# Designing a minibinder for acetyl-CoA decarbonylase/synthase subunit gamma

The target is bacterial acetyl-CoA decarbonylase/synthase complex subunit gamma.

Target sequence: MLERLNIYTDPQRPMTVTQGIYEIGSPDENSPVLITTNFSLTYFIVSGEIEGSRIPSWLLIMDTEGLSVMTAWAAGKFSGDAVGMFVKKCGIEDKVKHKKIIIPGYAASISGDMEEELPGWEILIGPRDASLIPKFLKEMVK

Starting binder: SSGMSFKELIDIAKDFFKEVFKDDPKKYNFFMDILGDFEDTDDENDIFFLIELKDVVEYLAKEKGGPKFQDKYEKFFTLFREFLKERLKKKS

Predicted complex (target, then binder):
């Protein structure tokens, strides 16, 4: 974690990750689905915590122009309708046999609009602190 | 003589969000809740949160404020960056 943070102590920001569906471990049709923004520090931290949980998962990365979840939400770039549209378009429904998606805890307020955009999906509020992702996933997959 | 305390950082951030979101109570309440939780845990060494808070403050100042607003908070941005750099040194 600290080595990844050193990338961001320099004024060269933001760094981005390509939008898409990322396989953490070897996920299957029953594996959890999580979503976050394409800020690269967020990606590295979240993907690392999922990997450390040993629970294979699908990680959806939405392009918010490299903004973190908190900033993207405040800027209107991580709204319930935008996130819902991305989920419909990205192809995740072809990879899983469930309709549950975990959103970042900081974005909990978008869940109502997401439910409207994604009929039949269950929107789960993930933790605000990424270090709690392993516990959240372990309790979810029991 | 030059450092900003954790309490000063939180208080100025509250004033910033009050001003930026004066006409948007949903976003205002969100950031007050976040800052309240952060203040209650007194975790001034949560580097990930500090990076996100600095980024959101600087982004919103640019998007919402224009030059006068940025000038008003410029000392705060400088002190916030120094506060964060000091915490990063202690973590290395």
């Amino acid at each position: 974690m600290l080595e990844r943070l050193n990338i961001y102590t320099d004024p060269q920001r933001p760094m981005t990750v390509t939008q898409g569906i990322y396989e953490i471990g070897s996920p299957d049709e029953n594996s959890p689905v999580l979503i976050t923004t394409n800020f690269s520090l967020t990606y590295f931290i979240v993907s690392g915590e999922i990997e450390g949980s040993r629970i294979p998962s699908w990680l959806l990365i939405m392009d918010t122009e490299g903004l973190s979840v908190m900033t993207a939400w405040a800027a209107g770039k991580f709204s319930g309708d935008a996130v819902g549209m991305f989920v419909k378009k990205c192809g995740i429904e072809d990879k899983v046999k469930h309709k549950k998606i975990i959103i970042p805890g900081y974005a909990a307020s978008i869940s109502g609009d997401m439910e409207e955009e994604l009929p039949g999906w269950e929107i789960l509020i993930g933790p605000r602190d990424a270090s709690l992702i392993p516990k959240f996933l372990k309790e979810m997959v029991k | 003589s030059s450092g900003m305390s954790f309490k000063e950082l939180i208080d100025i951030a509250k004033d910033f969000f009050k001003e930026v979101f004066k006409d948007d109570p949903k976003k205002y309440n969100f950031f007050m809740d976040i800052l309240g939780d952060f203040e209650d845990t007194d975790d001034e060494n949560d580097i990930f949160f500090l990076i996100e808070l600095k980024d959101v403050v600087e982004y919103l100042a640019k998007e919402k404020g224009g030059p006068k607003f940025q000038d008003k908070y410029e000392k705060f941005f400088t002190l916030f960056r120094e506060f964060l750099k000091e915490r990063l040194k202690k973590k290395s």

Every structure and outcome here is a model's prediction, not a laboratory measurement.

## 1. K26T

Q: Does the K26T variant bind more tightly than the starting design?

A: Yes, it is predicted to, and it becomes the best design so far. The contacts don't explain why. At this helix 2 position, lysine and threonine both merely graze target Trp73, and binder Lys27 even loses its hydrogen bond to the target's Ala74 backbone.

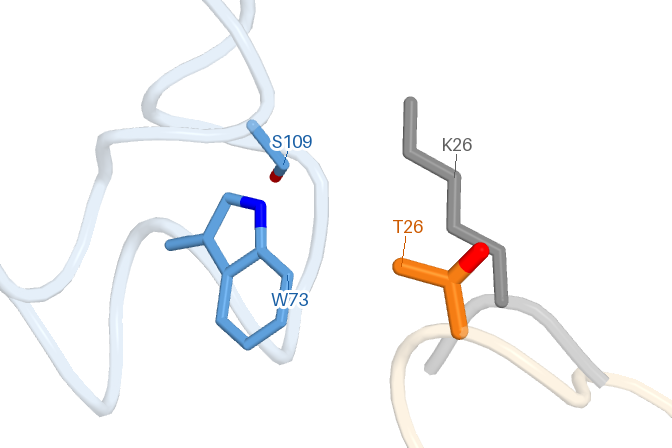
K26T near target Trp73 and Ser109, with the old side chain gray, the new one orange and target residues blue. Here and below, any dashes link polar atoms that lie close in one sampled model; the description keeps to bonds found in a majority of the models.

## 2. Y59W

Q: Does Y59W weaken or strengthen binding?

A: Neither; predicted binding is steady, so binder Tyr59 stays. From helix 3, tyrosine rests against target Leu67, Thr71 and Ala75. The larger tryptophan trades Leu67 for Ala74 as the binder shifts, apparently an even exchange.

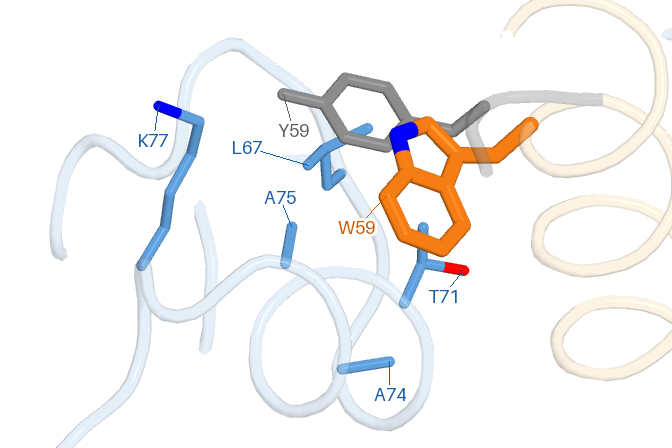
Y59W beside target Leu67, Thr71, Ala74 and Ala75.

## 3. F30L/F49R/I51K/K54D

Q: Is F30L/F49R/I51K/K54D bad news for binding?

A: Yes, predicted binding is far weaker, with no reliable placement of the binder. Binder Phe30 had contacted target Trp73 and Tyr106, while Phe49 and Ile51 met target Met70 and Tyr8. Putting charges into greasy contacts plausibly hurts, though no single substitution can be blamed.

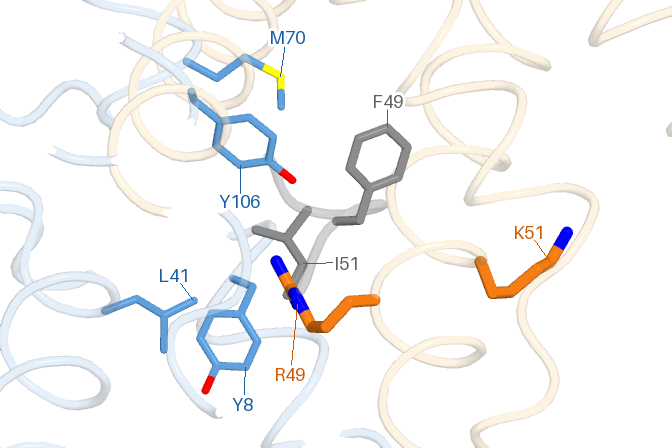
I51K and F49R laid onto the earlier pose, near target Tyr8, Leu41, Met70 and Tyr106.

## 4. V56L

Q: Is V56L a neutral change?

A: No, it is predicted to be detrimental. Binder Val56, in helix 3, sits against target Met70 and Thr71. Leucine keeps the packing and backbone hydrogen bond with Thr71 but loses Met70, suggesting that the longer side chain fits less well here.

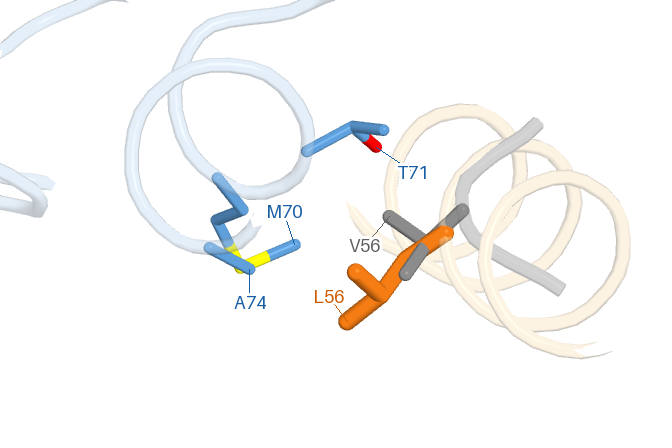
V56L beside target Met70, Thr71 and Ala74.

## 5. T26E/V56L/L60V/K72L

Q: What happens to binding in the T26E/V56L/L60V/K72L variant?

A: It is predicted to go down. In a shifted pose, binder Glu26 reaches target Trp73, but Leu56 again misses target Met70, and the shorter Val60 gives up target Ala74 and Ala75. Binder position 72 makes no lasting contact. Lost packing may explain the decline.

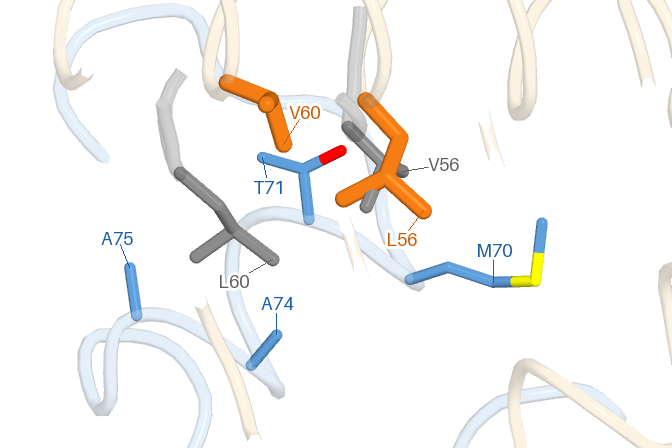
V56L and L60V near target Met70, Thr71, Ala74 and Ala75.

## 6. D42S/F48Y/V56L/L88F

Q: Does D42S/F48Y/V56L/L88F bind more tightly than the best design so far?

A: No; modelled binding is weaker. The binder shifts, with Tyr48 exchanging target Leu41 for Thr42 and Ala130, and Phe88 settling against target Leu2 and Leu5. Binder Ser42 stays off the interface. Leu56 once more lacks target Met70, which may outweigh the gains.

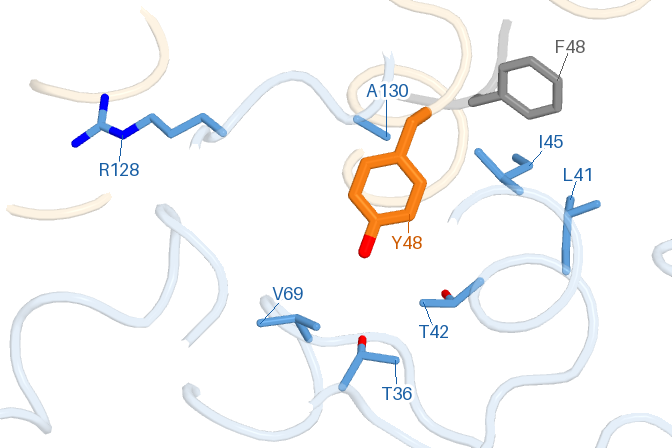
F48Y among target Leu41, Thr42, Ile45 and Ala130.

## 7. F30Y

Q: Does F30Y weaken or strengthen binding?

A: It strengthens predicted binding and is carried forward. The helix 2 ring still lies against target Trp73 and Tyr106, and now adds a hydrogen bond to the Tyr106 backbone. The new hydroxyl probably supplies a polar anchor without sacrificing packing. As the pose shifts, binder Lys27 regains its bond to target Ala74, and binder Asp33 forms a salt bridge with target Arg128.

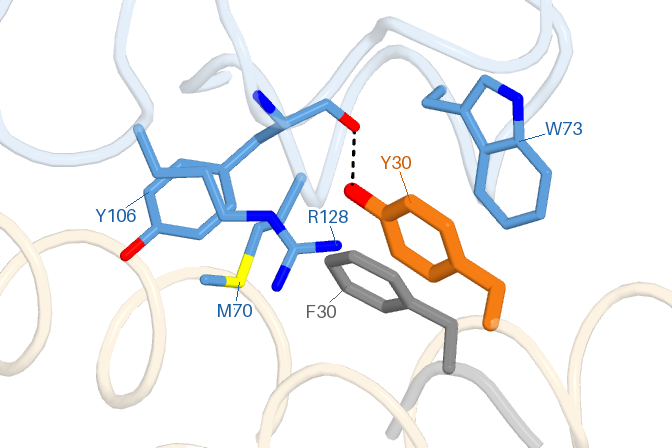
F30Y beside target Met70, Trp73, Tyr106 and Arg128.

## 8. T26L/K27Y/L53Y/D55Y

Q: Is T26L/K27Y/L53Y/D55Y bad news for binding?

A: Yes, computed binding falls sharply, and the binder's position becomes uncertain. Binder Lys27 had hydrogen-bonded to target Ala74, and binder Asp55 to target Ser68 and Thr71. Bulky tyrosines may disrupt both sites, but the individual effects can't be separated.

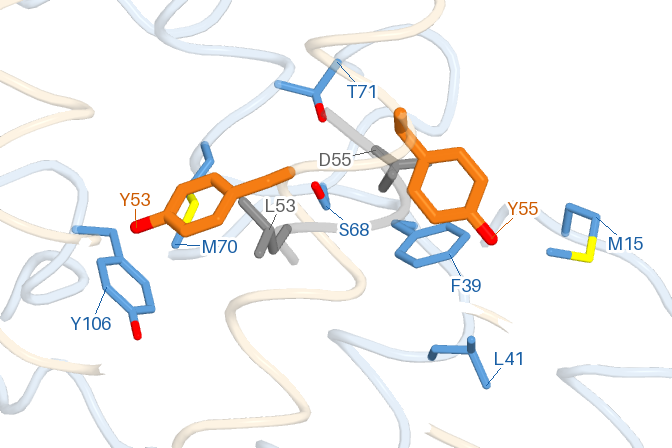
D55Y and L53Y laid onto the earlier pose, near target Ser68, Met70 and Thr71.

## 9. K27L

Q: Is K27L neutral as far as binding goes?

A: No, it is predicted to be highly detrimental. Leucine preserves this helix 2 residue's packing against target Trp73 and Ala74, but its side chain cannot hydrogen-bond to the Ala74 backbone. Variant 1 loses that bond without harm, so lysine's charge may matter too.

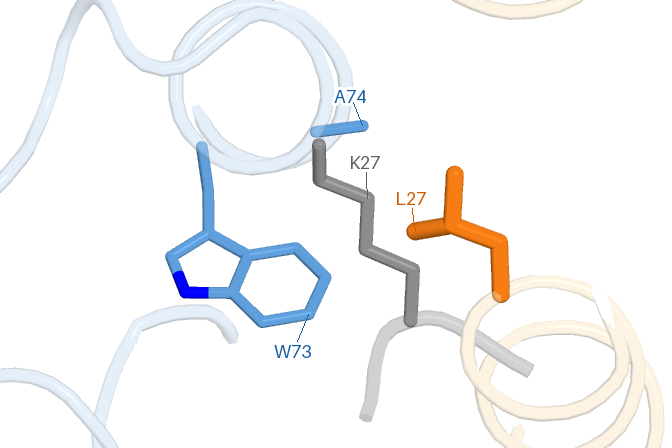
K27L beside target Trp73 and Ala74.

## 10. F21L/K27M/I51N/V56Q

Q: What happens to binding with F21L/K27M/I51N/V56Q?

A: It is expected to drop steeply, and no dependable complex emerges. The binder loses Lys27's charge. Polar amides also replace Ile51, which lay against target Tyr8 and Leu41, and Val56, against target Met70 and Thr71. Any of these, or the change at binder Phe21, could contribute.

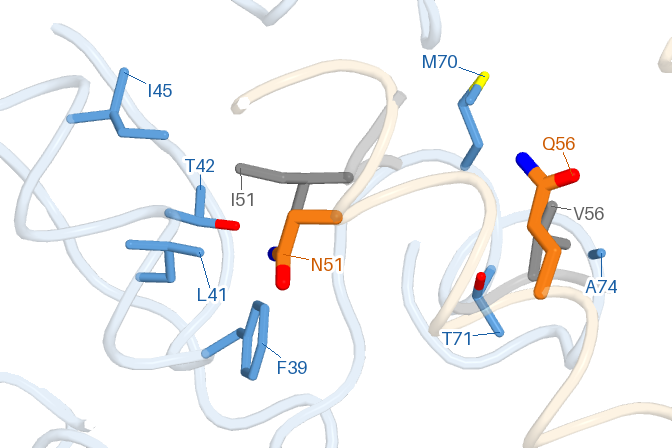
I51N and V56Q near target Phe39, Leu41, Met70 and Thr71.

## 11. T26K/Y30H/V56L/K72L

Q: Does T26K/Y30H/V56L/K72L bind more tightly than the best design so far?

A: No, predicted binding is essentially unchanged, and the variant is set aside. Binder His30 keeps target Trp73 and the bond to the Tyr106 backbone, though it no longer packs against Tyr106. This time binder Leu56 retains target Met70, perhaps explaining why it is tolerated.

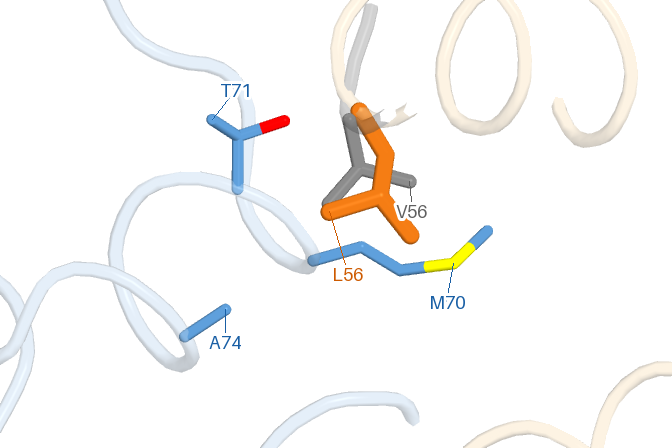
V56L near target Met70, Thr71 and Ala74.

## 12. F21I

Q: Does F21I weaken or strengthen binding?

A: It greatly weakens predicted binding. Neither residue at this helix 1 position touches the target consistently, and changes elsewhere, such as binder Tyr59 leaving target Leu67, hardly explain the drop. Phenylalanine may support the binder's own fold.

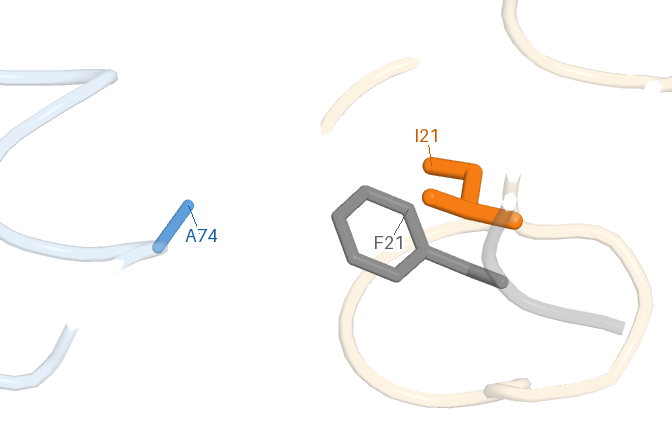
F21I with target Ala74.

## 13. F49W/E52D/D55H/K91P

Q: Is F49W/E52D/D55H/K91P bad news for binding?

A: No, the prediction is neither good nor bad, so nothing is kept. Binder Glu52 had hydrogen-bonded to target Ser68 and the Val69 and Met70 backbone; the shorter aspartate only leans on Met70. Binder His55 leaves target Ser68 and Thr71 for Pro11, and binder Lys27 loses its hydrogen bond. New bonds in the shifted pose may compensate: binder Trp49 to target Tyr106, and binder Lys54 to the target's Thr9 backbone.

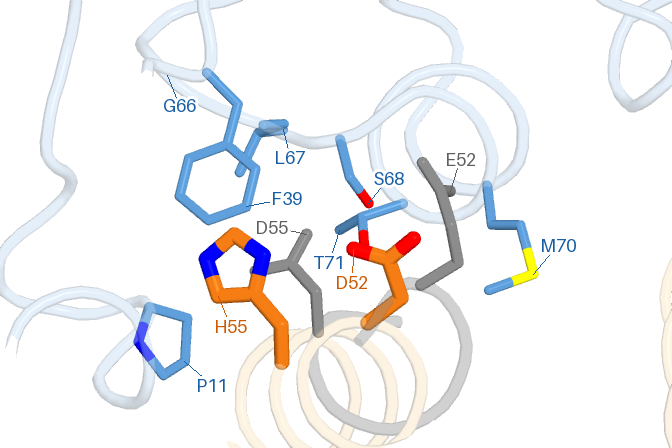
D55H and E52D near target Pro11, Ser68, Met70 and Thr71.

## 14. Y30K/F48Y/L88K/K91N

Q: Is Y30K/F48Y/L88K/K91N a neutral change?

A: No, modelled binding suffers badly. Binder Lys30 still bonds to the target's Tyr106 backbone but stops packing against that residue, as does binder position 48. In the shifted pose, binder Glu52 also loses its bonds to target Val69 and Met70. Similar losses are tolerated in variants 11 and 13, so their combination may be the problem.

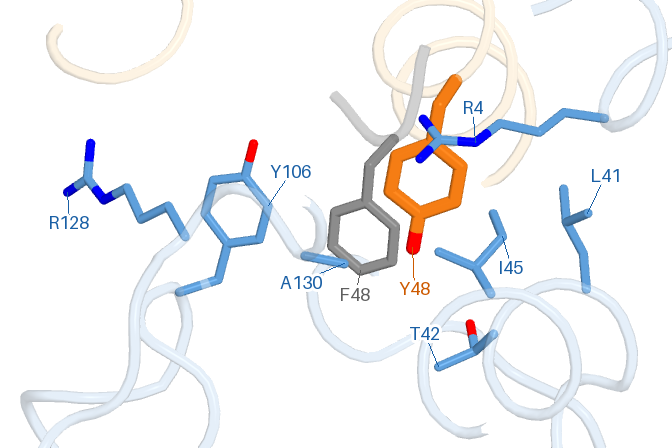
F48Y among target Leu41, Ile45, Tyr106 and Ala130.

## 15. K27R

Q: What happens to binding in the K27R variant?

A: It is predicted to stay put, and binder Lys27 remains. Arginine reproduces the packing against target Trp73 and Ala74 and the bond to the Ala74 backbone. Set beside K27L, this suggests that a long, positive hydrogen-bond donor suits the position.

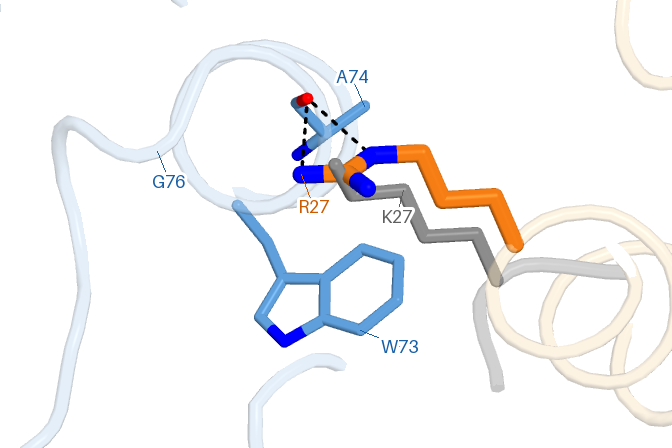
K27R beside target Trp73, Ala74 and Gly76.

## 16. F48I

Q: Does F48I bind more tightly than the best design so far?

A: No, computed binding is about the same, so it isn't adopted. Binder Phe48, in helix 3, spans target Ile45, Tyr106 and Ala130, whereas isoleucine reaches only Ile45. A shift in pose may offset this: binder Asn45 hydrogen-bonds to target Asp129 and Ser131, and binder Asp46 moves away from Asp129's like charge.

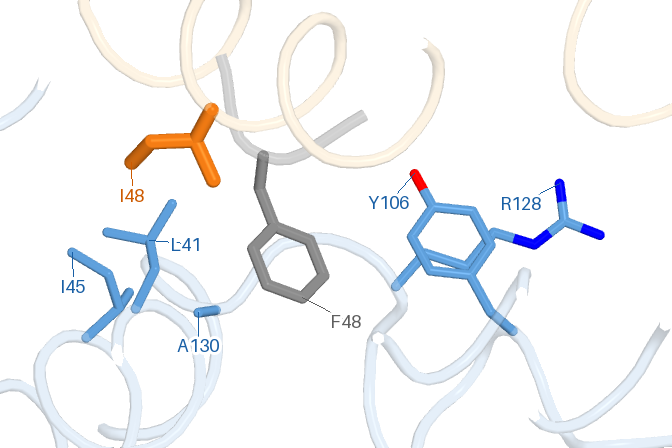
F48I near target Ile45, Tyr106 and Ala130.

## 17. Y30A/F49T/V56L/L88R

Q: Does Y30A/F49T/V56L/L88R weaken or strengthen binding?

A: It weakens predicted binding severely, leaving no trustworthy pose. The binder loses the Tyr30 ring from target Trp73 and Tyr106, and the Phe49 ring from target Met70. Removing so much aromatic surface is a plausible cause, though the other substitutions may contribute.

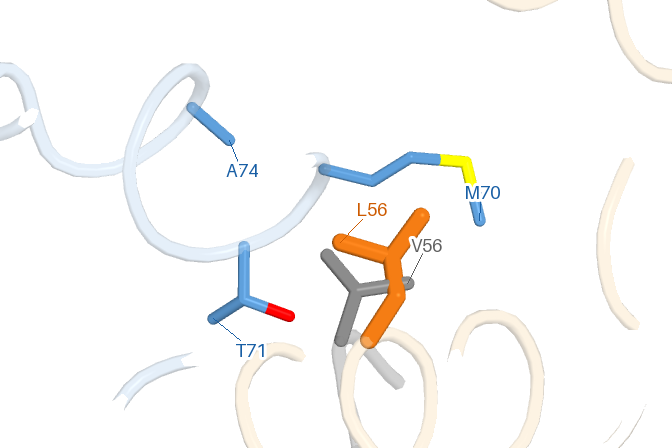
V56L with target Met70, Thr71 and Ala74.

## 18. D55S

Q: Is D55S bad news for binding?

A: Yes, predicted binding is weaker. Binder Asp55, in helix 3, hydrogen-bonds to target Thr71 and to both the side chain and backbone of Ser68. Serine only brushes them. It is probably too short to sustain the network and, unlike variant 13, brings no new contacts in return.

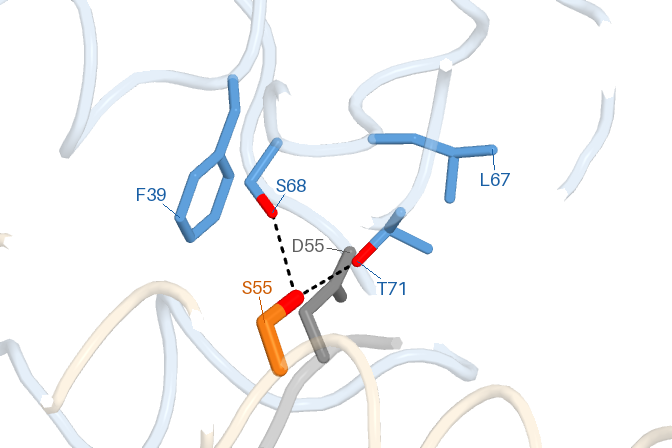
D55S beside target Phe39, Leu67, Ser68 and Thr71.

## 19. T26Y/E44L/F48Y/K54F

Q: Is T26Y/E44L/F48Y/K54F neutral for binding?

A: No, it is predicted to be beneficial, and all four substitutions are kept. Binder Tyr26 rests against target Trp73, which threonine only grazed, and Phe54 finds target Leu5, where lysine had no lasting contact. Binder Tyr48 retains target Ile45, Tyr106 and Ala130, while binder Leu44, in a loop, stays clear. The pose shifts, and binder Glu52 gains a hydrogen bond to target Thr42. Added aromatic packing may help, but no substitution earns the credit alone.

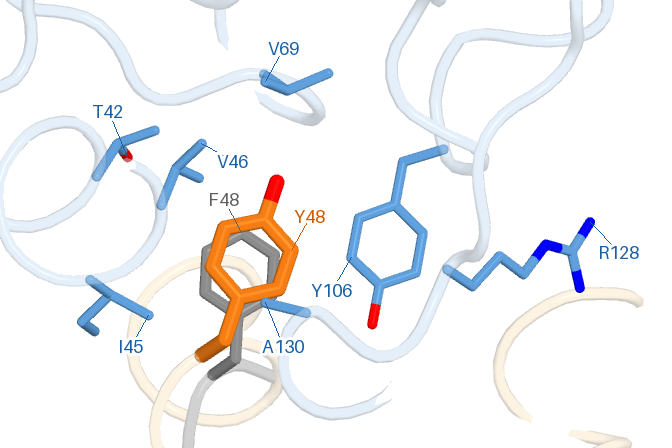
F48Y among target Thr42, Ile45, Tyr106 and Ala130.

## What this target wants from a binder

The overall best design is variant 19, which carries K26Y/F30Y/E44L/F48Y/K54F relative to the start and is predicted to bind far better.

Final binder: SSGMSFKELIDIAKDFFKEVFKDDPYKYNYFMDILGDFEDTDDLNDIYFLIELFDVVEYLAKEKGGPKFQDKYEKFFTLFREFLKERLKKKS

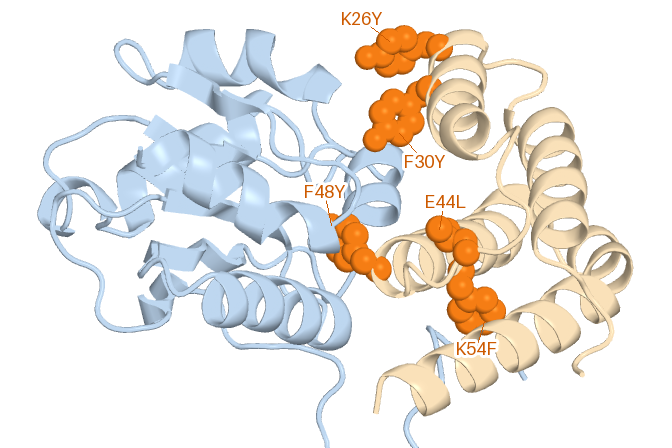
The final complex, with the target pale blue, the binder pale orange and side chains that differ from the start as orange spheres.

The predictions favor an interface carried by binder helices 2 and 3. On helix 2, they favor a long, positive side chain at 27, beside target Trp73 and Ala74, and tyrosine at 30, which combines ring packing with a bond to the target's Tyr106 backbone. Binder Asp33 and Asp37 pair with target Arg128, though neither is varied here.

On helix 3, they favor hydrophobic side chains around a polar center. Binder Phe49 and compact Val56 cover target Met70, Ile51 meets target Phe39 and Leu41, and position 48 accepts an aromatic ring or isoleucine against target Ile45. Binder Glu52 and Asp55 hydrogen-bond along target Ser68 to Thr71, although one rearranged variant manages without them. Rings at binder positions 26 and 54 look useful, but are supported only as part of a group.

The predictions argue against leucine at binder position 27, serine at 55 and, in most settings, leucine at 56. They also disfavor combinations that strip the rings from both 30 and 49, or that put charged or polar residues into several hydrophobic contacts. Binder Phe21 is best left in place, even though it has no steady contact with the target.